Tuning an antibody Fv against a Loigolactobacillus AraC-type domain

The target was an AraC-type arabinose-binding/dimerisation domain-containing protein from Loigolactobacillus, possibly just one domain of it: MKILLANDRLDTQAEPLLKEKKQVITHLHLAGQTVIPMQKSAMTVTVVPVHGRVVFATANDKTEIYPGKVVVMLPNEAHRLEALEDSDVIMIHYKLAE

The starting Fv: VH: QVQLVQSGAEVKKPGSSVKVSCKASGGSIDHLAISWVRQAPGQGLEWMGWILSLLVSDNYAQKFQGRVIITADESSNTAYMELNSLKSEDTAVYYCAKLGWLYTGGQPTYYSSFFSIWGQGTMVTVSS VL: DIVLTQTPLSLPVSLGDQASISCRSSQSLLDSRGDELLHWYLQKPGQSPKLLIYKASNRESGVPDRFSGSGSGTDFTLKISRVEAEDLGVYFCSQNSFDVEPTFGAGTKLELK

Backbone model:
Amino acid sequence: MKILLANDRLDTQAEPLLKEKKQVITHLHLAGQTVIPMQKSAMTVTVVPVHGRVVFATANDKTEIYPGKVVVMLPNEAHRLEALEDSDVIMIHYKLAE
Amino acid sequence: QVQLVQSGAEVKKPGSSVKVSCKASGGSIDHLAISWVRQAPGQGLEWMGWILSLLVSDNYAQKFQGRVIITADESSNTAYMELNSLKSEDTAVYYCAKLGWLYTGGQPTYYSSFFSIWGQGTMVTVSS
Amino acid sequence: DIVLTQTPLSLPVSLGDQASISCRSSQSLLDSRGDELLHWYLQKPGQSPKLLIYKASNRESGVPDRFSGSGSGTDFTLKISRVEAEDLGVYFCSQNSFDVEPTFGAGTKLELK
Repeated sequence: MKILLANDRLDTQAEPLLKEKKQVITHLHLAGQTVIPMQKSAMTVTVVPVHGRVVFATANDKTEIYPGKVVVMLPNEAHRLEALEDSDVIMIHYKLAE
Repeated sequence: QVQLVQSGAEVKKPGSSVKVSCKASGGSIDHLAISWVRQAPGQGLEWMGWILSLLVSDNYAQKFQGRVIITADESSNTAYMELNSLKSEDTAVYYCAKLGWLYTGGQPTYYSSFFSIWGQGTMVTVSS
Repeated sequence: DIVLTQTPLSLPVSLGDQASISCRSSQSLLDSRGDELLHWYLQKPGQSPKLLIYKASNRESGVPDRFSGSGSGTDFTLKISRVEAEDLGVYFCSQNSFDVEPTFGAGTKLELK
């Protein structure tokens, strides 16, 4: 069992929580109006908001996410994030077993 | 201030591969959005792709998809661009460049859409 | 792809002249936040490109105020009020709208008559 704690006083936009070959967990701290531009990853991505409100967009869909509303992206699906207010999200990049 | 320093000039034969390095200083490569842009002699600029390690993200121009591999190594603070199956038309100067940041109250608020810092360039010549 | 068309491709000047360079985009570069995602770079002989103007009209730090950018949507202009010798080189406009691949204009060579 590994316990990972996000820094609730993070001064930078990001901190790594876990960095392994098949799984990367990152805490993003997004000041209001921050835009993470349209980009993609070869891994599956799960985005878990823990504070605030973020617009999450793909080529085909757009939704607001907030604590309790999680999104999952398949490999190579392009996505964009925009914080509507100061927000914290946990991003989990992982490879699914074959 | 971030600086980007690239590897030296290379001469290659058609069909071979080249791997150009881009070492960052003044910032962690993990937090930089690094693009690769090339310029054939006497020609304009052509975007090849980018990497953002923070988001486990690598994106390639359609023209280079399948031939280019962009990577980053945090232990050496260096990004790499590898171009395979070289042809004479790949003769160019290859630049690494980072996206800029806009700041509010001294804190970065978003990645900007412009290339704020450029490496010095690496001449790659492909000839028989 | 978004095509950027620069005119002229060559602009001969005398020192002290005003210079004007046009960049036309095949699509609007206005984003949802009201920013014009058009940027200008200068490449001096033997050097890498350097940022001059970002988001159509904002001068990068250290860029003299004789440089100004203007325009919106699809039509953009870079002006130099009084050309100096260090201003000679090739000017590129560029777009990076994040929805499509970044592209560059073909360049405008600013050179002495």

Numbering is sequential along each chain. Binder residues carry VH or VL, and residues without a prefix belong to the target.

The site combined strands and neighbouring loops. CDR-H2 lay against A14, V24, L28, H93 and the Q39 to S41 loop. CDR-H3 covered Q13 and T34 to P37, with VL joining at V35 and P37, while VH D30 and VH E74 formed salt bridges with K19. Every effect reported here rests on a computed assessment of a predicted structure, and nothing was measured. Each variant was compared with its parent, the best design up to that point.

1. The first variant combined VH L54F, VH L55K and VH Y111D. VH L54 had touched A14, VH L55 had touched L28 and Q39 with its backbone hydrogen-bonded to H93, and VH Y111 had covered I36 and P37. Here the swaps sharply lowered predicted binding. No reliable pose emerged. Putting charges against two largely nonpolar patches was a plausible cause, though the swaps could not be separated.

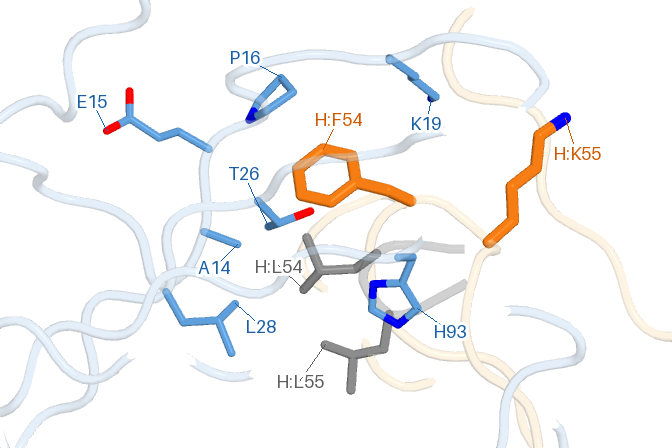
VH L54F and VH L55K near A14, L28 and H93, with old side chains gray, new ones orange and target residues blue. The close-ups each come from a single predicted structure, whose polar contacts are dashed; only those that persist from model to model count as bonds in the text.

2. VH L55W alone replaced the leucine lying against L28 and Q39. This variant's predicted binding fell far below the parent's. The Fv could not be placed with confidence. Tryptophan is also hydrophobic, so its bulk was the likely problem.

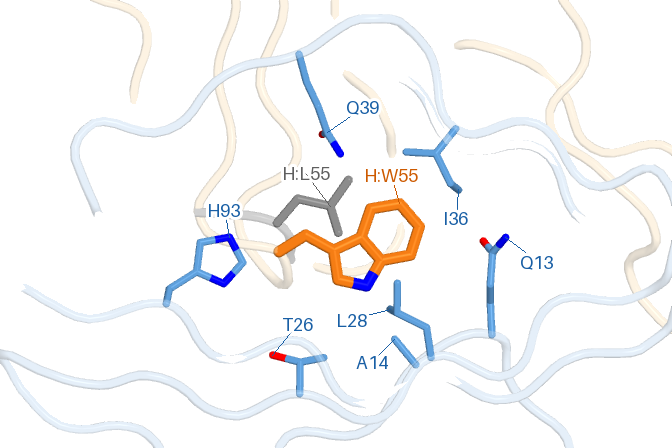
VH L55W beside L28, I36, Q39 and H93.

3. Next came VH S57A, VL R33N and VL F98R. VH S57 had hydrogen-bonded to Q39 and the K40 backbone, VL R33 had leaned on V35, and VL F98 on P37. All told, the variant was predicted to bind much more weakly. There was no dependable pose to inspect, but losing the hydroxyl or putting a charge against proline could each have hurt.

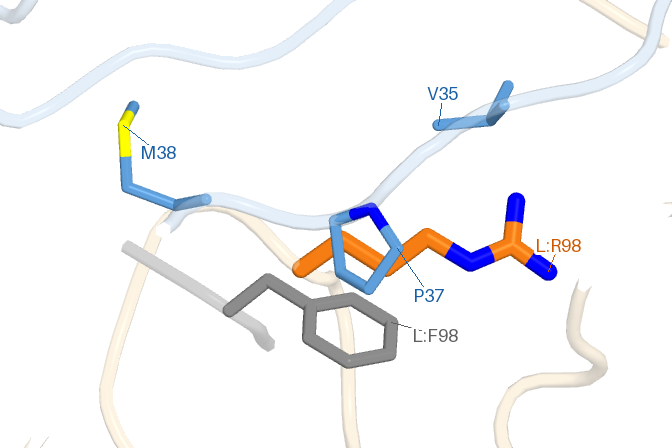
VL F98R beside V35, P37 and M38.

4. VH Q107R and VH Y111F changed a glutamine with no consistent contact and the tyrosine over I36 and P37. Here the pair raised predicted binding, and both swaps were carried forward. VH R107 touched A31 and formed a salt bridge with D86. VH F111 kept the ring's packing and added a backbone hydrogen bond with V35, while the VH P108 backbone bonded to T34. The new charge pair and a less polar ring on a greasy patch may both have helped.

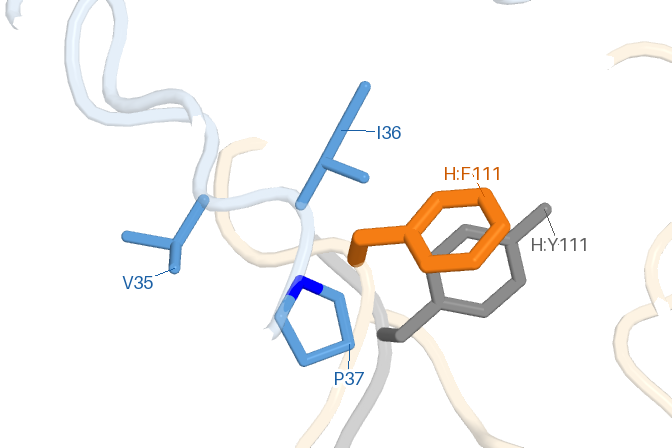
VH Y111F beside V35, I36 and P37.

5. VH R107Y, VH F111L and VL F98Y altered the arginine paired with D86, the ring along V35 to P37, and the VL ring on P37. The variant underperformed the parent in predicted binding. VH Y107 found no stable partner, VH L111 retained only P37, and VH D58 lost its backbone bond with K40. Since VL Y98 still met P37, the VH losses looked the likelier explanation.

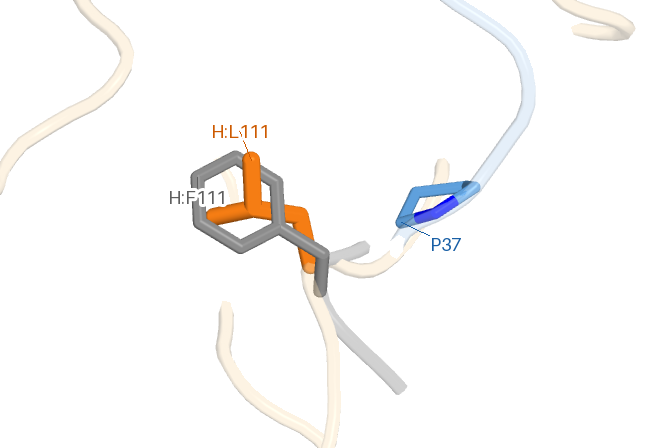
VH F111L beside P37, with the old binder laid onto the new pose.

6. This variant carried VH D58H, VH R107K and VL S32A. VH D58 had bonded backbone to backbone with K40, VH R107 had engaged A31 and D86, and VL S32 had no regular contact. Overall, it was predicted to bind far more weakly. Its placement was uncertain, and the old contacts did not explain the drop: lysine keeps the charge, and histidine could keep a backbone bond.

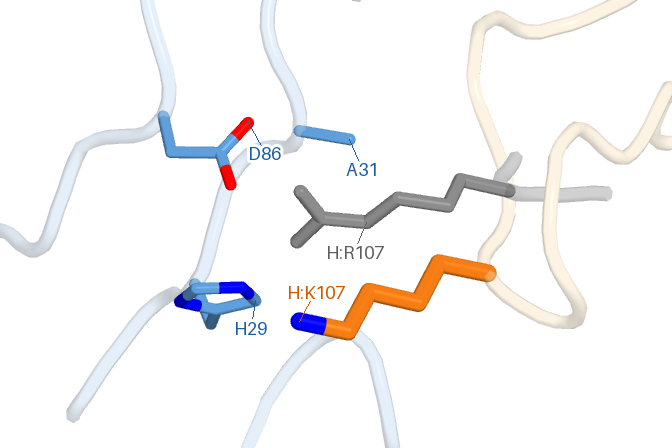
VH R107K near H29, A31 and D86.

7. VH D30N, VH S57R and VL F98I replaced the aspartate paired with K19, the serine bonded to Q39 and K40, and a ring on P37. Here the swaps cut predicted binding steeply. No credible complex was modelled. Neutralising the aspartate and crowding an arginine in near K40 could both have suited this lysine-bearing surface poorly.

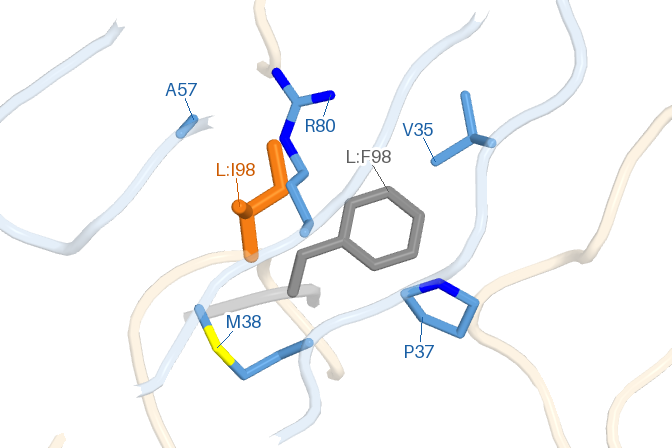
VL F98I near V35, P37, M38 and R80.

8. VL R33F changed an arginine that, in this parent, touched Q33 and V35, hydrogen-bonded to the Q33 backbone and formed a salt bridge with E82. The variant's predicted binding trailed the parent's. Phenylalanine lay against the same residues but made neither polar interaction, which probably accounted for the decline. VH contacts also rearranged, with VH D58 gaining a salt bridge to K40 and VH S57 losing its bond to the K40 backbone.

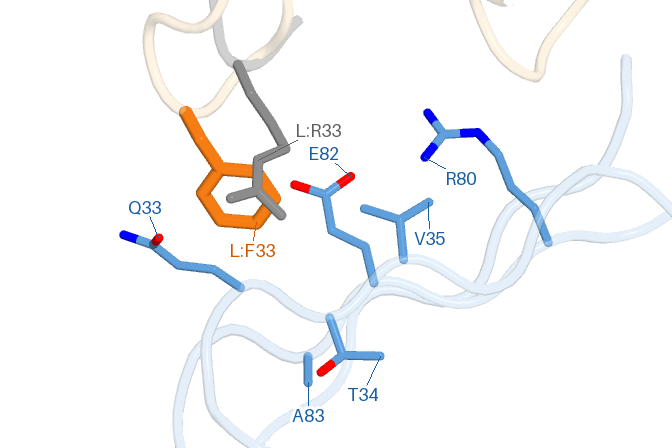
VL R33F beside Q33, V35 and E82.

9. VH L55I exchanged the leucine on L28, whose backbone bonded to H93, for its isomer. All told, the variant was expected to bind much more weakly. It gave no trustworthy pose. Isoleucine branches closer to the backbone, so this result and the tryptophan one suggested that the position needed leucine's particular shape.

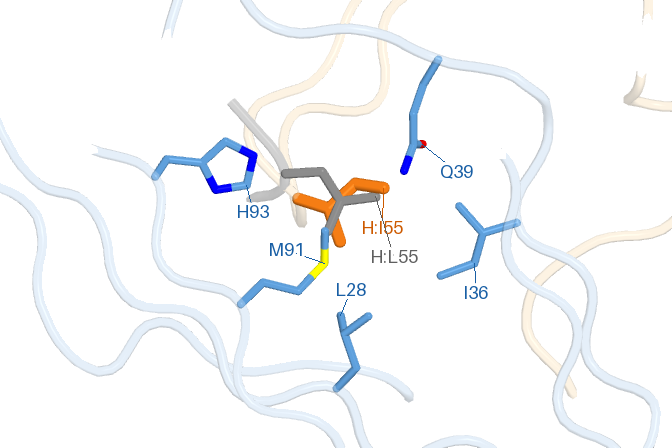
VH L55I among L28, I36, M91 and H93.

10. VH L54I, VH D58F and VH T104I came together. VH L54 had touched A14, P16 and T26, VH D58 had offered only its backbone bond with K40, and VH T104 had no lasting contact. Here the swaps raised predicted binding, and all three entered the parent. VH I54 lay along A14, E15 and P16, keeping a backbone bond to T26. VH F58 kept its own backbone bond and spread over K40, S41 and A42, while VH I104 reached A31. VH N59 and VH R107 gained hydrogen bonds, though some packing on Q13 was lost. Broader nonpolar coverage probably helped, but no single swap could take the credit.

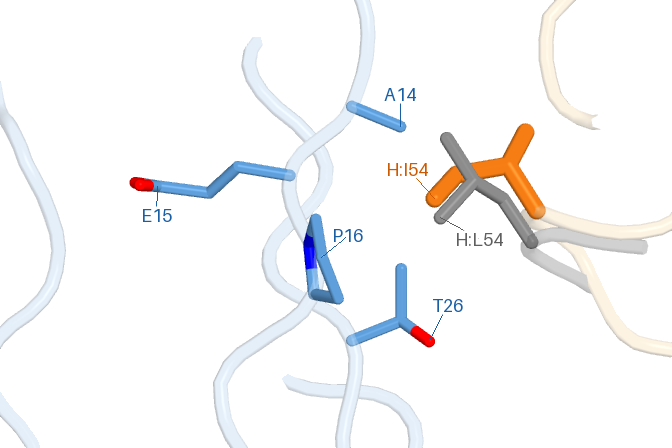
VH L54I beside A14, E15, P16 and T26.

11. VL F98L replaced the ring then resting on V35 and P37. The variant's predicted binding roughly matched the parent's, and the swap was not kept. Leucine held P37 and let go of V35, suggesting that a smaller hydrophobic side chain on the proline was enough.

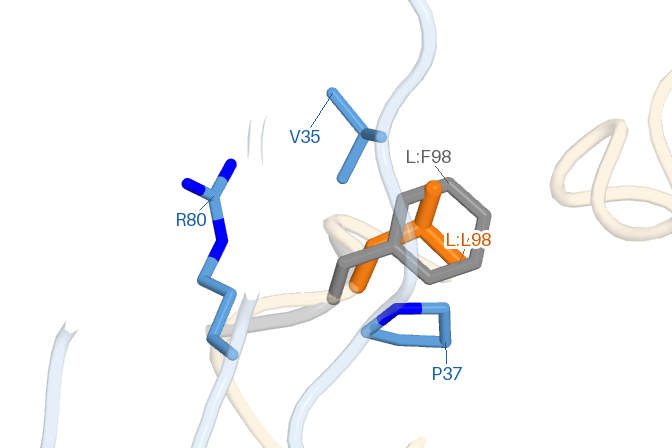
VL F98L near V35, P37 and R80.

12. VH D30K and VH P108A changed the salt-bridge partner of K19 and a proline that only grazed D11, T12 and Q13. Taken together, they were predicted to weaken binding greatly. VH K30 lost the bridge and merely brushed P16, VH A108 stayed as peripheral as the proline, and VH I54 came off P16. Repulsion from K19 was the obvious suspect, although a more flexible CDR-H3 could have contributed.

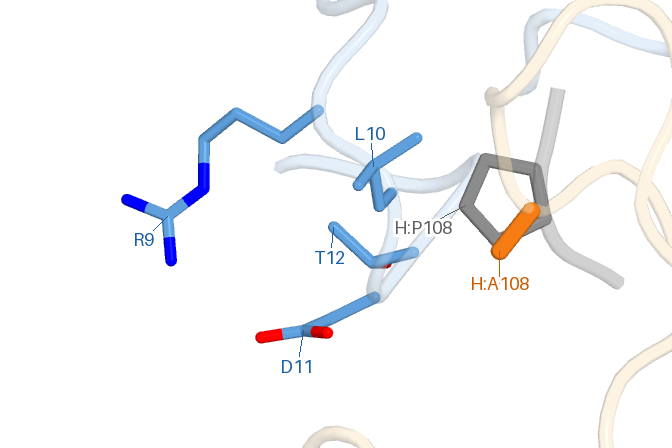
VH P108A near R9, L10, D11 and T12.

13. VH I104T and VH P108I replaced the isoleucine on A31 and that same lightly touching proline. Here predicted binding dropped a long way. The pose shifted, with VH I108 making backbone bonds to H29, A31 and T34 and nestling against L30 and T34. VH T104 had no firm contact, and both VH L55 and VH F111 lost I36. The local gains apparently came at the expense of more valuable packing.

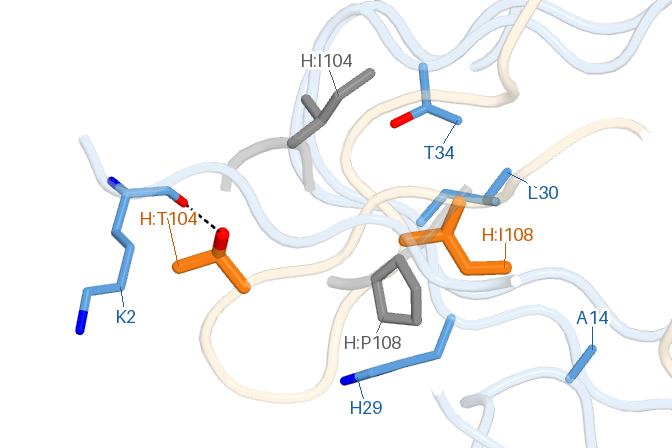
VH P108I and VH I104T with H29, L30 and T34, the old binder laid onto the new pose.

14. VH I54L, VH F111E and VL R33N altered residues lying on A14 to P16, on I36 and P37, and on Q33, respectively. The variant's modelled binding fell short of the parent's. VH L54 touched A14 and T26, and VL N33 still reached Q33, but VH E111 made no sustained contact. A carboxylate probably suited the nonpolar patch badly, even with VH W50 and VH S112 picking up P37.

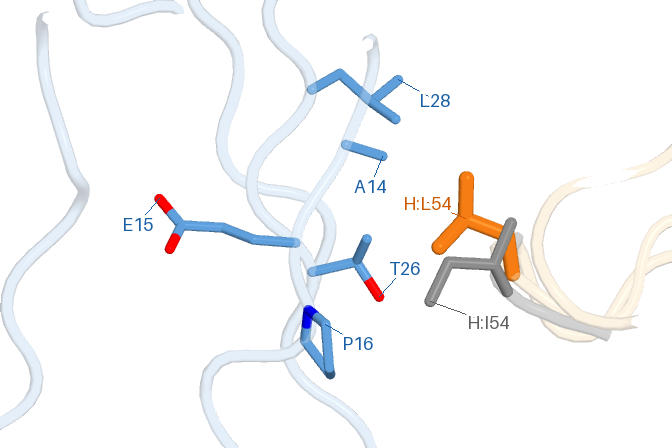
VH I54L beside A14, E15, P16 and T26.

15. VH P108Y alone replaced the proline skimming D11 to Q13. All told, the variant was predicted to bind more strongly, and it became the parent. VH Y108 formed backbone-to-backbone hydrogen bonds with D11 and Q13. VH R107 gained T12 but lost its hydrogen bond to H29, and VH I104 left A31. Proline lacks a backbone NH and restricts the chain, so freeing the backbone probably helped. Alanine and isoleucine had not made these bonds, but each came with another swap, leaving the ring's own role unclear.

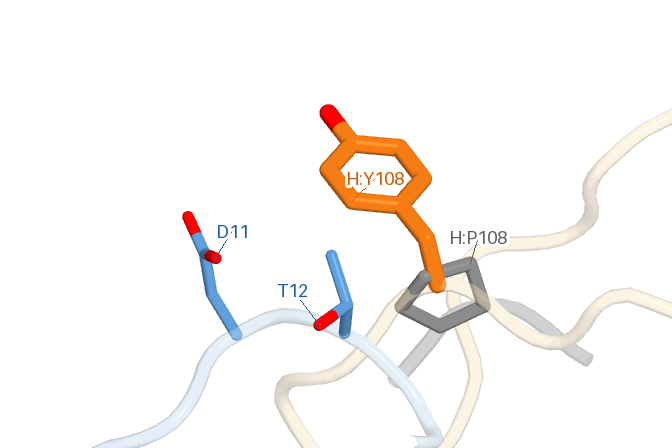
VH P108Y beside D11 and T12.

16. VH S57A, VH T109S and VH S113Q changed the serine hydrogen-bonded to Q39, a threonine just reaching Q13 and T34, and a serine without a regular partner. Here the swaps lowered predicted binding severely. VH A57 still touched Q39 but lost the bond, VH S109 bonded to Q13, and VH Q113 remained unengaged. VH L55 traded I36 for L28, and VH R107 lost T12 and its bond to L30. The missing hydroxyl was a reasonable suspect, though VH S57A was never tested alone.

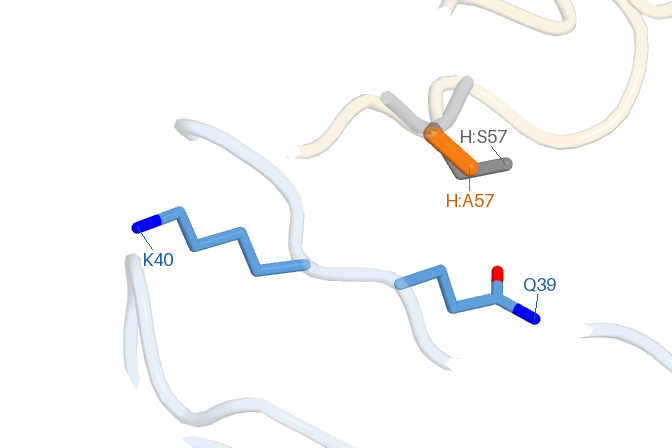
VH S57A beside Q39 and K40.

The best design was variant 15, predicted to bind far better than the start. It carried VH L54I, VH D58F, VH T104I, VH Q107R, VH P108Y and VH Y111F, with VL unchanged: VH: QVQLVQSGAEVKKPGSSVKVSCKASGGSIDHLAISWVRQAPGQGLEWMGWILSILVSFNYAQKFQGRVIITADESSNTAYMELNSLKSEDTAVYYCAKLGWLYIGGRYTYFSSFFSIWGQGTMVTVSS VL: DIVLTQTPLSLPVSLGDQASISCRSSQSLLDSRGDELLHWYLQKPGQSPKLLIYKASNRESGVPDRFSGSGSGTDFTLKISRVEAEDLGVYFCSQNSFDVEPTFGAGTKLELK

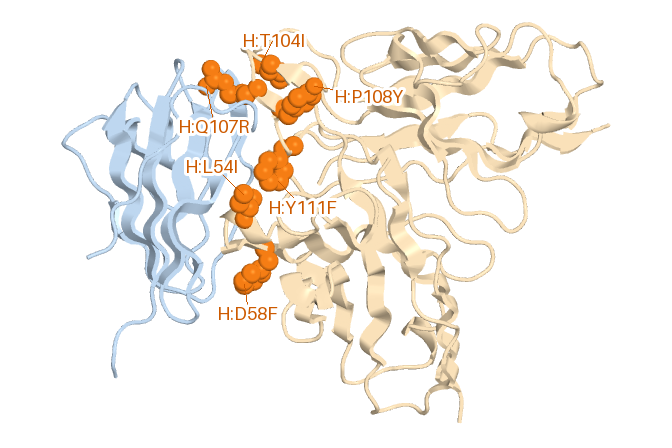
The final complex, with the target pale blue, the binder pale orange and side chains that differ from the start as orange spheres.

The predictions favored an interface carried by CDR-H2 and CDR-H3. Single swaps gave the clearest support for leucine at VH 55, near L28 and I36, and for tyrosine at VH 108, with its backbone paired to D11 and Q13. They also favored arginine over phenylalanine at VL 33, while VL 98 accepted either phenylalanine or leucine on P37.

Grouped swaps pointed, less certainly, to an acid at VH 30 for K19, a small hydrogen-bonding residue at VH 57 for Q39, and arginine at VH 107 for D86. They likewise favored an aliphatic side chain at VH 54, phenylalanine at VH 58 over K40 and S41, and phenylalanine at VH 111 over I36 and P37. The changes to avoid, on these predictions, were extra bulk or different branching at VH 55, charges on the nonpolar patches, a positive residue facing K19, and new loop contacts that pulled the binder off I36.